The target is lachrymatory factor synthase from Asteroideae, possibly a single domain of the protein. Its site centers on a strand near the N terminus that offers both backbone hydrogen bonds and a run of largely hydrophobic side chains.

Target sequence: MLSITKTASLKFDFTSILFHIYMSQKANKDSKWEGKSSIEVKSVSAEQIWGLLEDFCSFHKWVPGLDSEKCGYVEGAYGEPGLIRLSVFTQQSSSTLANNDTDTKWCNEKLLSMDRTQRTLSYKITENNLGFRSYVGNMKVMDIDGGCKIEWWFVADPVEGIMRLEDLRGFLESNVKALAEGMRNLVIQPAH

Starting minibinder, 90 residues: LYLKYFPQFVDLMEEIIRELEGMGMEAEAFDVFDPDDGEWHLVLRIRAPVPGTDWNLVVDIQFPQGVTEEQIREAVETGLEIRDEILPSL

All complex structures here are computed, and each effect on binding is judged from the modelled interface rather than measured.

In the starting design, the binder's third strand and the loop before it pair with the target strand: binder D54, N56, V58, D60 and Q62 make backbone hydrogen bonds with target K26, S24, Y22, H20 and L18, respectively. The binder's second helix covers target I17, F19 and I21. Each mutant is compared with the parent, meaning the best design so far, and residues belong to the binder unless marked as the target's.

The first mutant combines W55->D and N56->E and is a far poorer predicted binder. Both positions lie in the third strand, where W55 rests against target I4, M23, S24 and Q25, and N56 pairs with target S24 and touches target K26. The mutant cannot be placed on the target with confidence. Exchanging a large aromatic ring for a small carboxylate plausibly removes important packing, although the edits are not separated here.

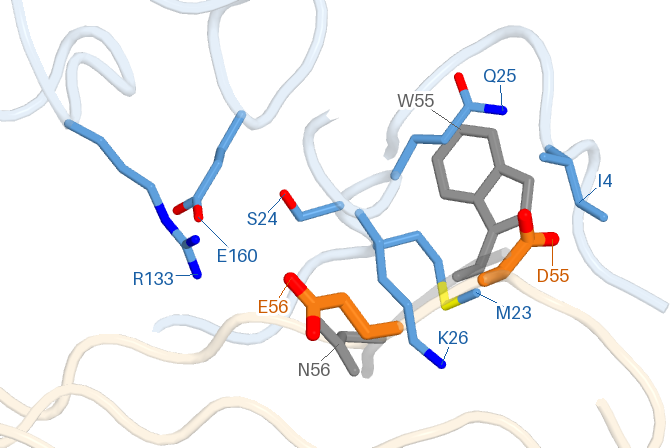
W55->D and N56->E are laid onto the parent's pose, with old side chains in gray, new ones in orange and target residues, including I4, M23, S24, Q25 and K26, in blue. Throughout, dashed lines are the polar contacts of just the one model drawn; the discussion ignores those that don't recur across predictions.

Pairing W55->D with T78->I is predicted to be very harmful. In the parent, T78 in the second helix lies against target F19. No reliable pose emerges, so the fit of the isoleucine is unknown. The edit shared with the previous mutant, loss of the tryptophan, is the likelier cause.

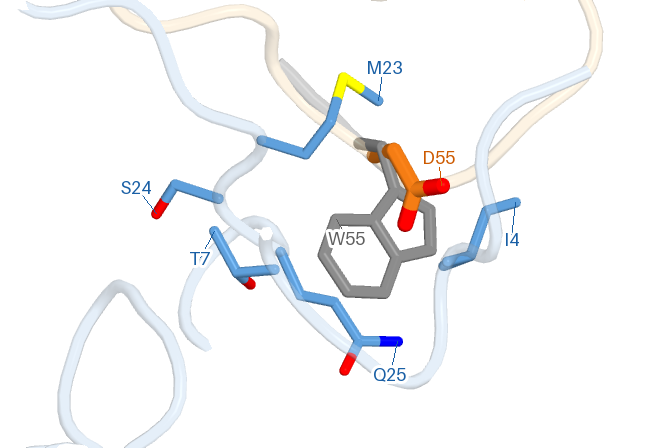
W55->D is overlaid on the parent's pose near target I4, M23, S24 and Q25.

G79->A, in the second helix, leaves predicted affinity about the same. Glycine and alanine both only graze target F19, although nearby A75 gains contact with that ring. There seems to be room for a methyl group but little to gain from it, and the edit is not kept.

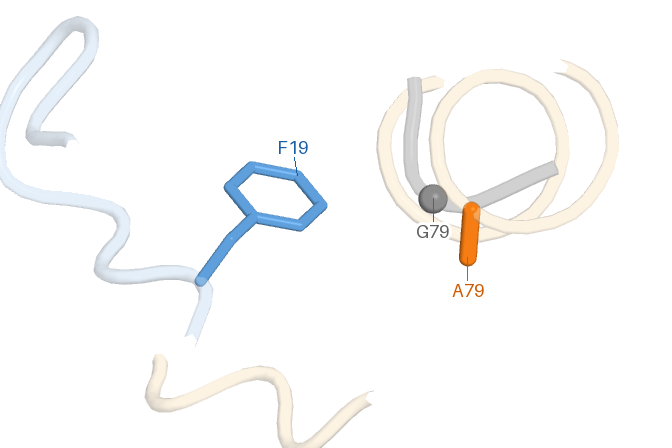
G79->A is shown beside target F19.

With K4->Y, predicted affinity is much higher. The loop residue K4 forms a salt bridge with target E75, whereas tyrosine merely brushes target K110. Elsewhere, E26 moves its salt bridge from target R133 to target K29, F30 settles against target R133, and V32 leaves target W106. R47 also no longer sits near the like charge of target R133. Since tyrosine itself touches so little, the benefit may come from removing the lysine and allowing this rearrangement. The mutant becomes the parent.

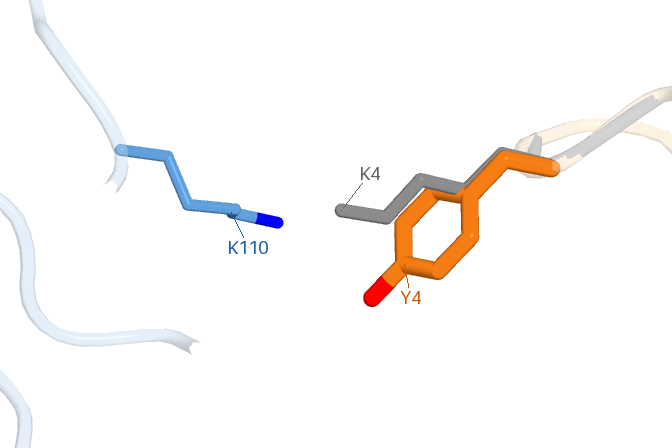
K4->Y appears near target K110, with the old binder laid onto the new pose.

Y4->E together with Q8->E gives a better predicted binder. Where tyrosine made only glancing contact, E4 forms salt bridges with target K110 and K124, matching a carboxylate to a basic patch. Position 8, in the first helix, has no consistent target contact before or after, and I82 loses a contact with target F12. The salt bridges are the likeliest source of the gain, though Q8->E may contribute. Both edits are carried forward in the new parent.

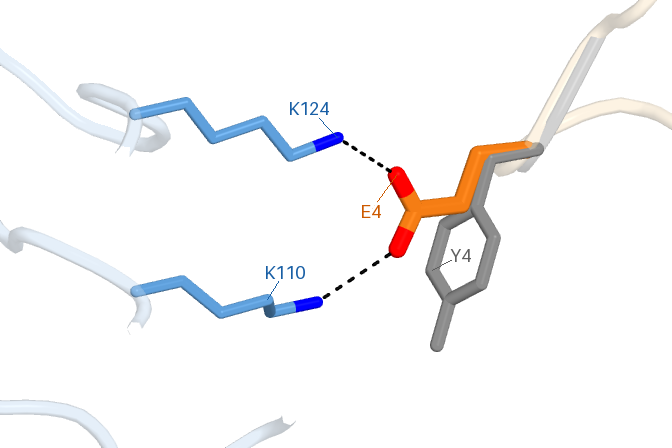
Y4->E is shown with target K110 and K124.

The second-strand edits R45->P and R47->E are expected to reduce affinity greatly. In the parent, R45 hydrogen-bonds to target Y22, despite lying near the positive target R133, and R47 leans on target K29. Neither replacement keeps a steady contact. The binder shifts, and the salt bridges from E4 to target K110 and K124 and from E26 to target K29 break. Proline lacks a backbone NH and may distort the strand, but its effect cannot be separated from the charge reversal.

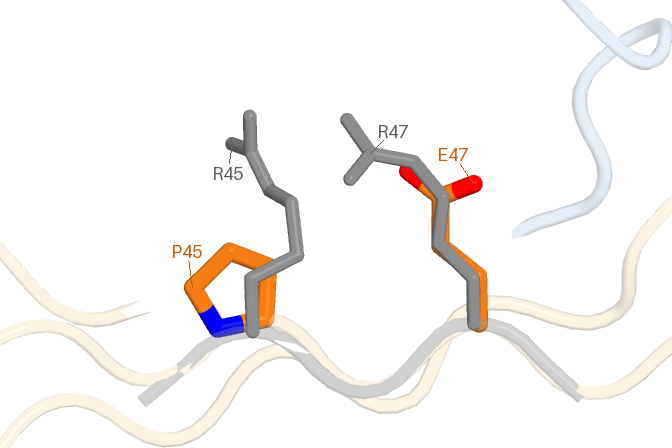
R45->P and R47->E are shown with the old binder laid onto the new pose and no target residue close enough to draw.

E4->K makes a much poorer predicted binder. The restored lysine pairs with target E75 in place of target K110 and K124. V32 returns to target W106, while E26 loses target K29 and both E28 and F30 lose target R133. Because E8 is retained, this mutant isolates position 4 and suggests that its charge helps determine how the first strand meets the target.

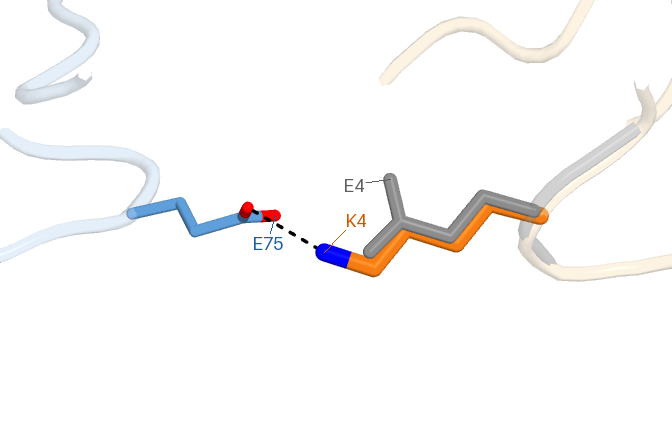
E4->K is drawn near target E75, with the old binder superposed on the new pose.

Predicted affinity is far lower with W55->E. The parent's indole ring contacts target I4, M23, S24 and Q25, but with glutamate there is no dependable model of the complex. This single edit supports the inference from the W55->D mutants: a carboxylate is a poor substitute for a broad ring against the target's isoleucine and methionine.

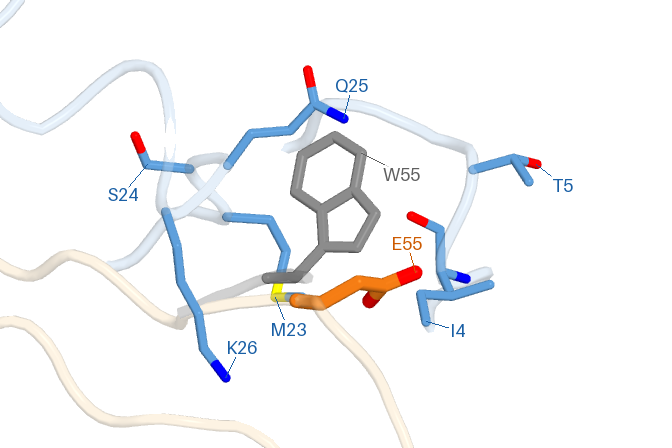
W55->E is laid onto the parent's pose among target I4, M23, S24, Q25 and K26.

The loop edits V50->F and D54->H are predicted to be strongly harmful. V50 only skims target M23 and K26, while the larger phenylalanine packs against target M23. H54 preserves the backbone hydrogen bond with target K26. L90 loses its own contact with target M23, so the new ring may simply displace existing packing. Removing a negative charge near the target lysine could also matter.

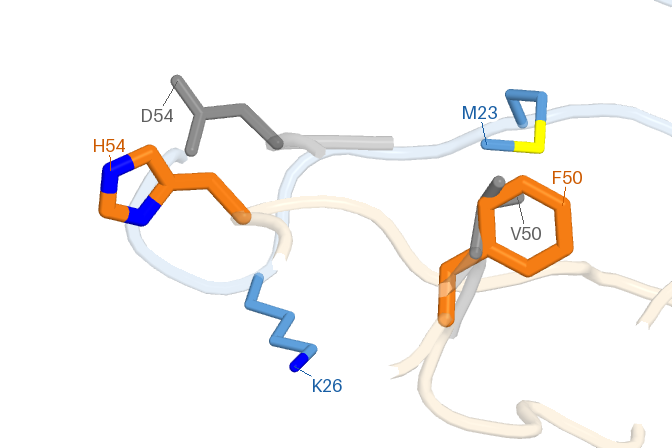
V50->F and D54->H are shown with target M23 and K26.

A mutant carrying E28->D and N56->L is a far poorer predicted binder. E28, in the first strand, forms a salt bridge with target R133, which aspartate, shorter by a methylene, apparently cannot reach. L56 retains the backbone pairing with target S24 and the contact with target K26, while F33 loses target N128. The missing salt bridge is a plausible cause, but a cost from the leucine is not excluded.

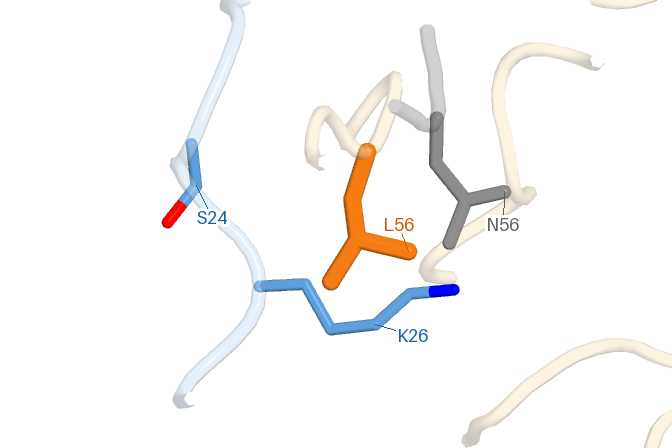
N56->L is shown beside target S24 and K26.

P49->D with N56->E is expected to reduce affinity sharply. P49, in the second strand, scarcely reaches target K26, whereas aspartate packs against it and forms a salt bridge. E56 keeps the strand pairing and touches target S24 and K26. Farther away, however, E4 loses target K110 and K124, and E26 loses target K29. The new ion pair appears to come at the expense of more useful ones.

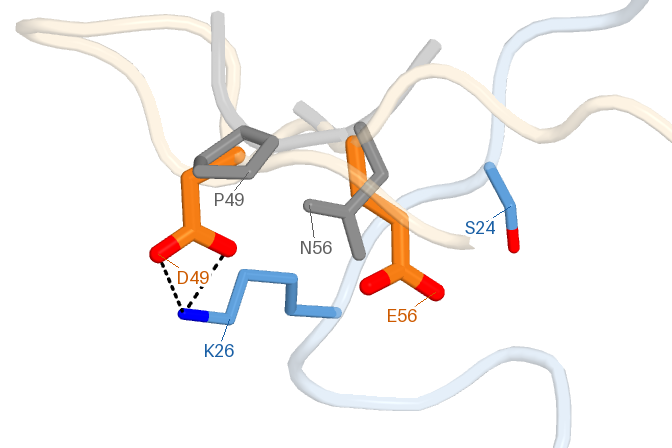
P49->D and N56->E are drawn with target S24 and K26.

When F30->Y is combined with W40->D, predicted affinity is much lower. Tyrosine at position 30 lies against target R133 just as phenylalanine does. W40, in the second strand, covers target T126 and E127 and hydrogen-bonds to the latter, while aspartate makes no lasting contact and may be repelled by that glutamate. The E4 salt bridges and the contact of F33 with target N128 also disappear. This points toward W40->D without isolating it.

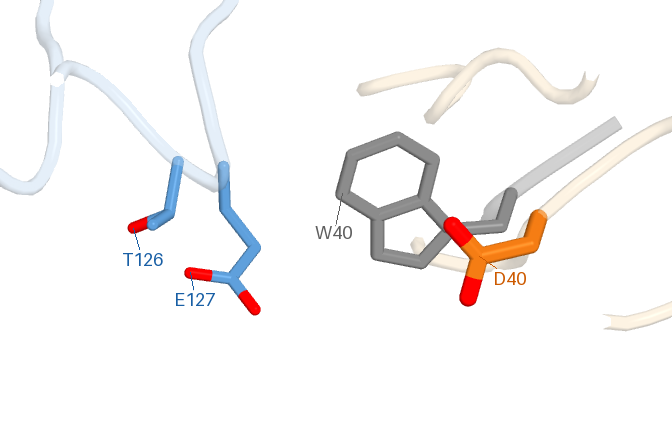
W40->D is shown with target T126 and E127.

Y5->Q is predicted to be harmless but brings no clear gain. The loop tyrosine lies at the fringe of target T126 and E127, and glutamine has no stable contact, while I86 picks up target I4. This ring seems to contribute little to the interface, and the parent is retained.

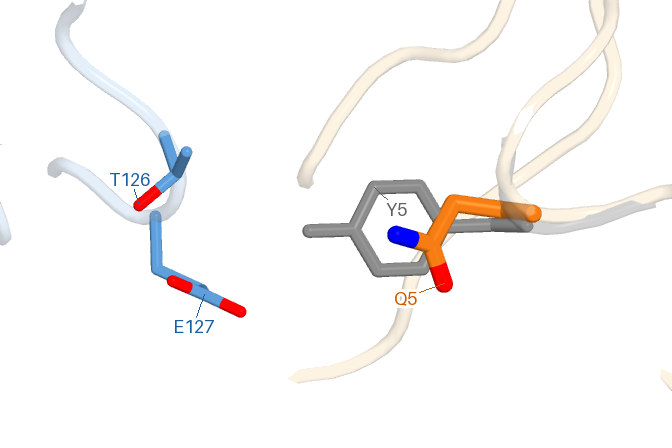
Y5->Q appears near target T126 and E127.

Together, D54->Y and N56->T yield a much poorer predicted binder. Their backbone hydrogen bonds with target K26 and S24 persist. However, threonine lacks the packing that N56 makes against target K26, and T53 loses its hydrogen bond to the same lysine. A looser fit around that residue may explain the result, suggesting that strand pairing alone is insufficient.

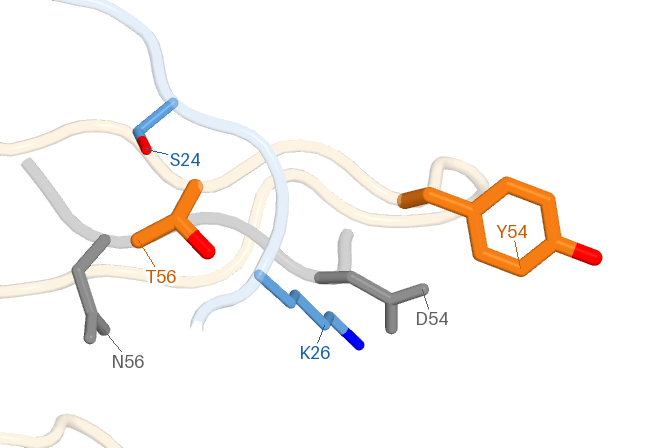
D54->Y and N56->T are shown alongside target S24 and K26.

The combination of P49->I and I86->S is predicted to be very harmful. In the parent, P49 is in marginal contact with target K26, as is I86, in the second helix, with target I21. The mutant has no trustworthy pose, which such slight contacts do not explain. One or both residues may support the binder's own fold.

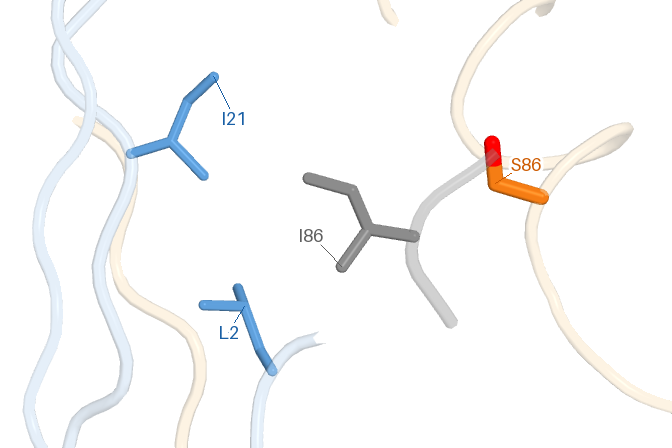
I86->S is overlaid on the parent's pose near target L2 and I21.

E4->K with N56->D is expected to reduce affinity substantially. D56 keeps the contacts of asparagine with target S24 and K26. K4 again trades target K110 and K124 for target E75, E26 switches from target K29 to target R133, and E28 and F30 lose that arginine. The resemblance to E4->K alone suggests that the lysine is enough to account for the loss.

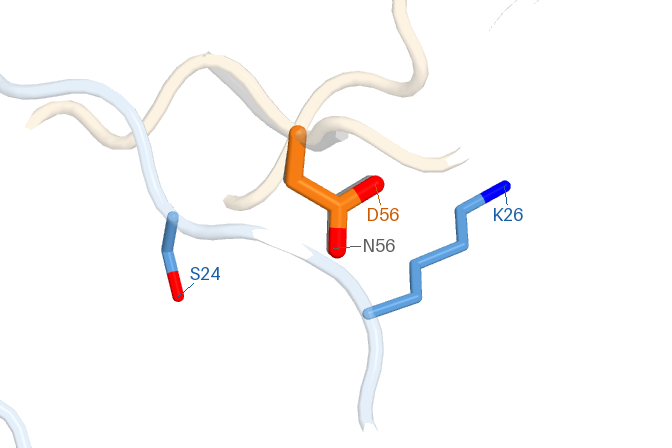
N56->D is shown with target S24 and K26, with the old binder laid onto the new pose.

For R47->M with D60->K, predicted affinity is far lower. Methionine gives up the contact of R47 with target K29. In the third strand, K60 still pairs with the backbone of target H20 but lacks the aspartate's hydrogen bond and packing with target Y22, and E4 loses target K124. A lysine side chain cannot accept a hydrogen bond from the tyrosine hydroxyl, which may be part of the cost, although either edit could be responsible.

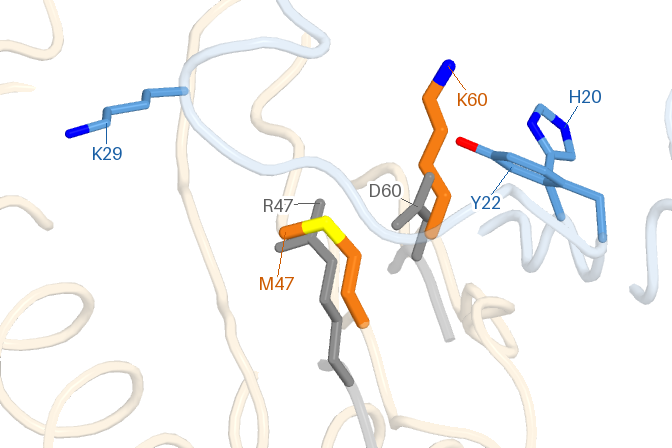
R47->M and D60->K are drawn with target H20, Y22 and K29.

The best design overall is the mutant produced by Y4->E and Q8->E. It differs from the start by K4->E and Q8->E, is a far better predicted binder, and has a confidently modelled interface.

Final sequence: LYLEYFPEFVDLMEEIIRELEGMGMEAEAFDVFDPDDGEWHLVLRIRAPVPGTDWNLVVDIQFPQGVTEEQIREAVETGLEIRDEILPSL

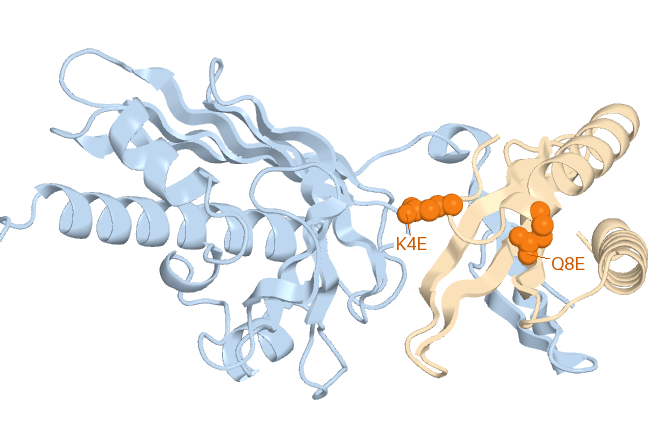
The whole final complex is shown with the target in pale blue, the binder in pale orange and the side chains from K4->E and Q8->E as orange spheres.

The predictions favor a binder whose residues 54 to 62 pair with the target strand from L18 to K26. A large aromatic side chain, W55, covers target I4 and M23, and the hydrophobic L57, V59 and I61 meet target M23, I21 and F19, backed by the second helix and L90. Around this core, they favor an acid at position 4 for target K110 and K124, with glutamates at 26 and 28 for target K29 and R133. Evidence from paired edits, which is less direct, supports keeping W40 against target T126 and E127, the hydrogen-bonding R45 and D60 at target Y22, R47 at target K29, and the small polar D54 and N56 around target K26.

Positions 5 and 79 tolerate the substitutions tried. The predictions most clearly disfavor lysine at position 4 and an acid at 55. More tentatively, they argue against proline at 45, a shorter acid at 28, replacing lightly contacting residues such as P49 and I86, and adding a local contact at the cost of established packing or salt bridges.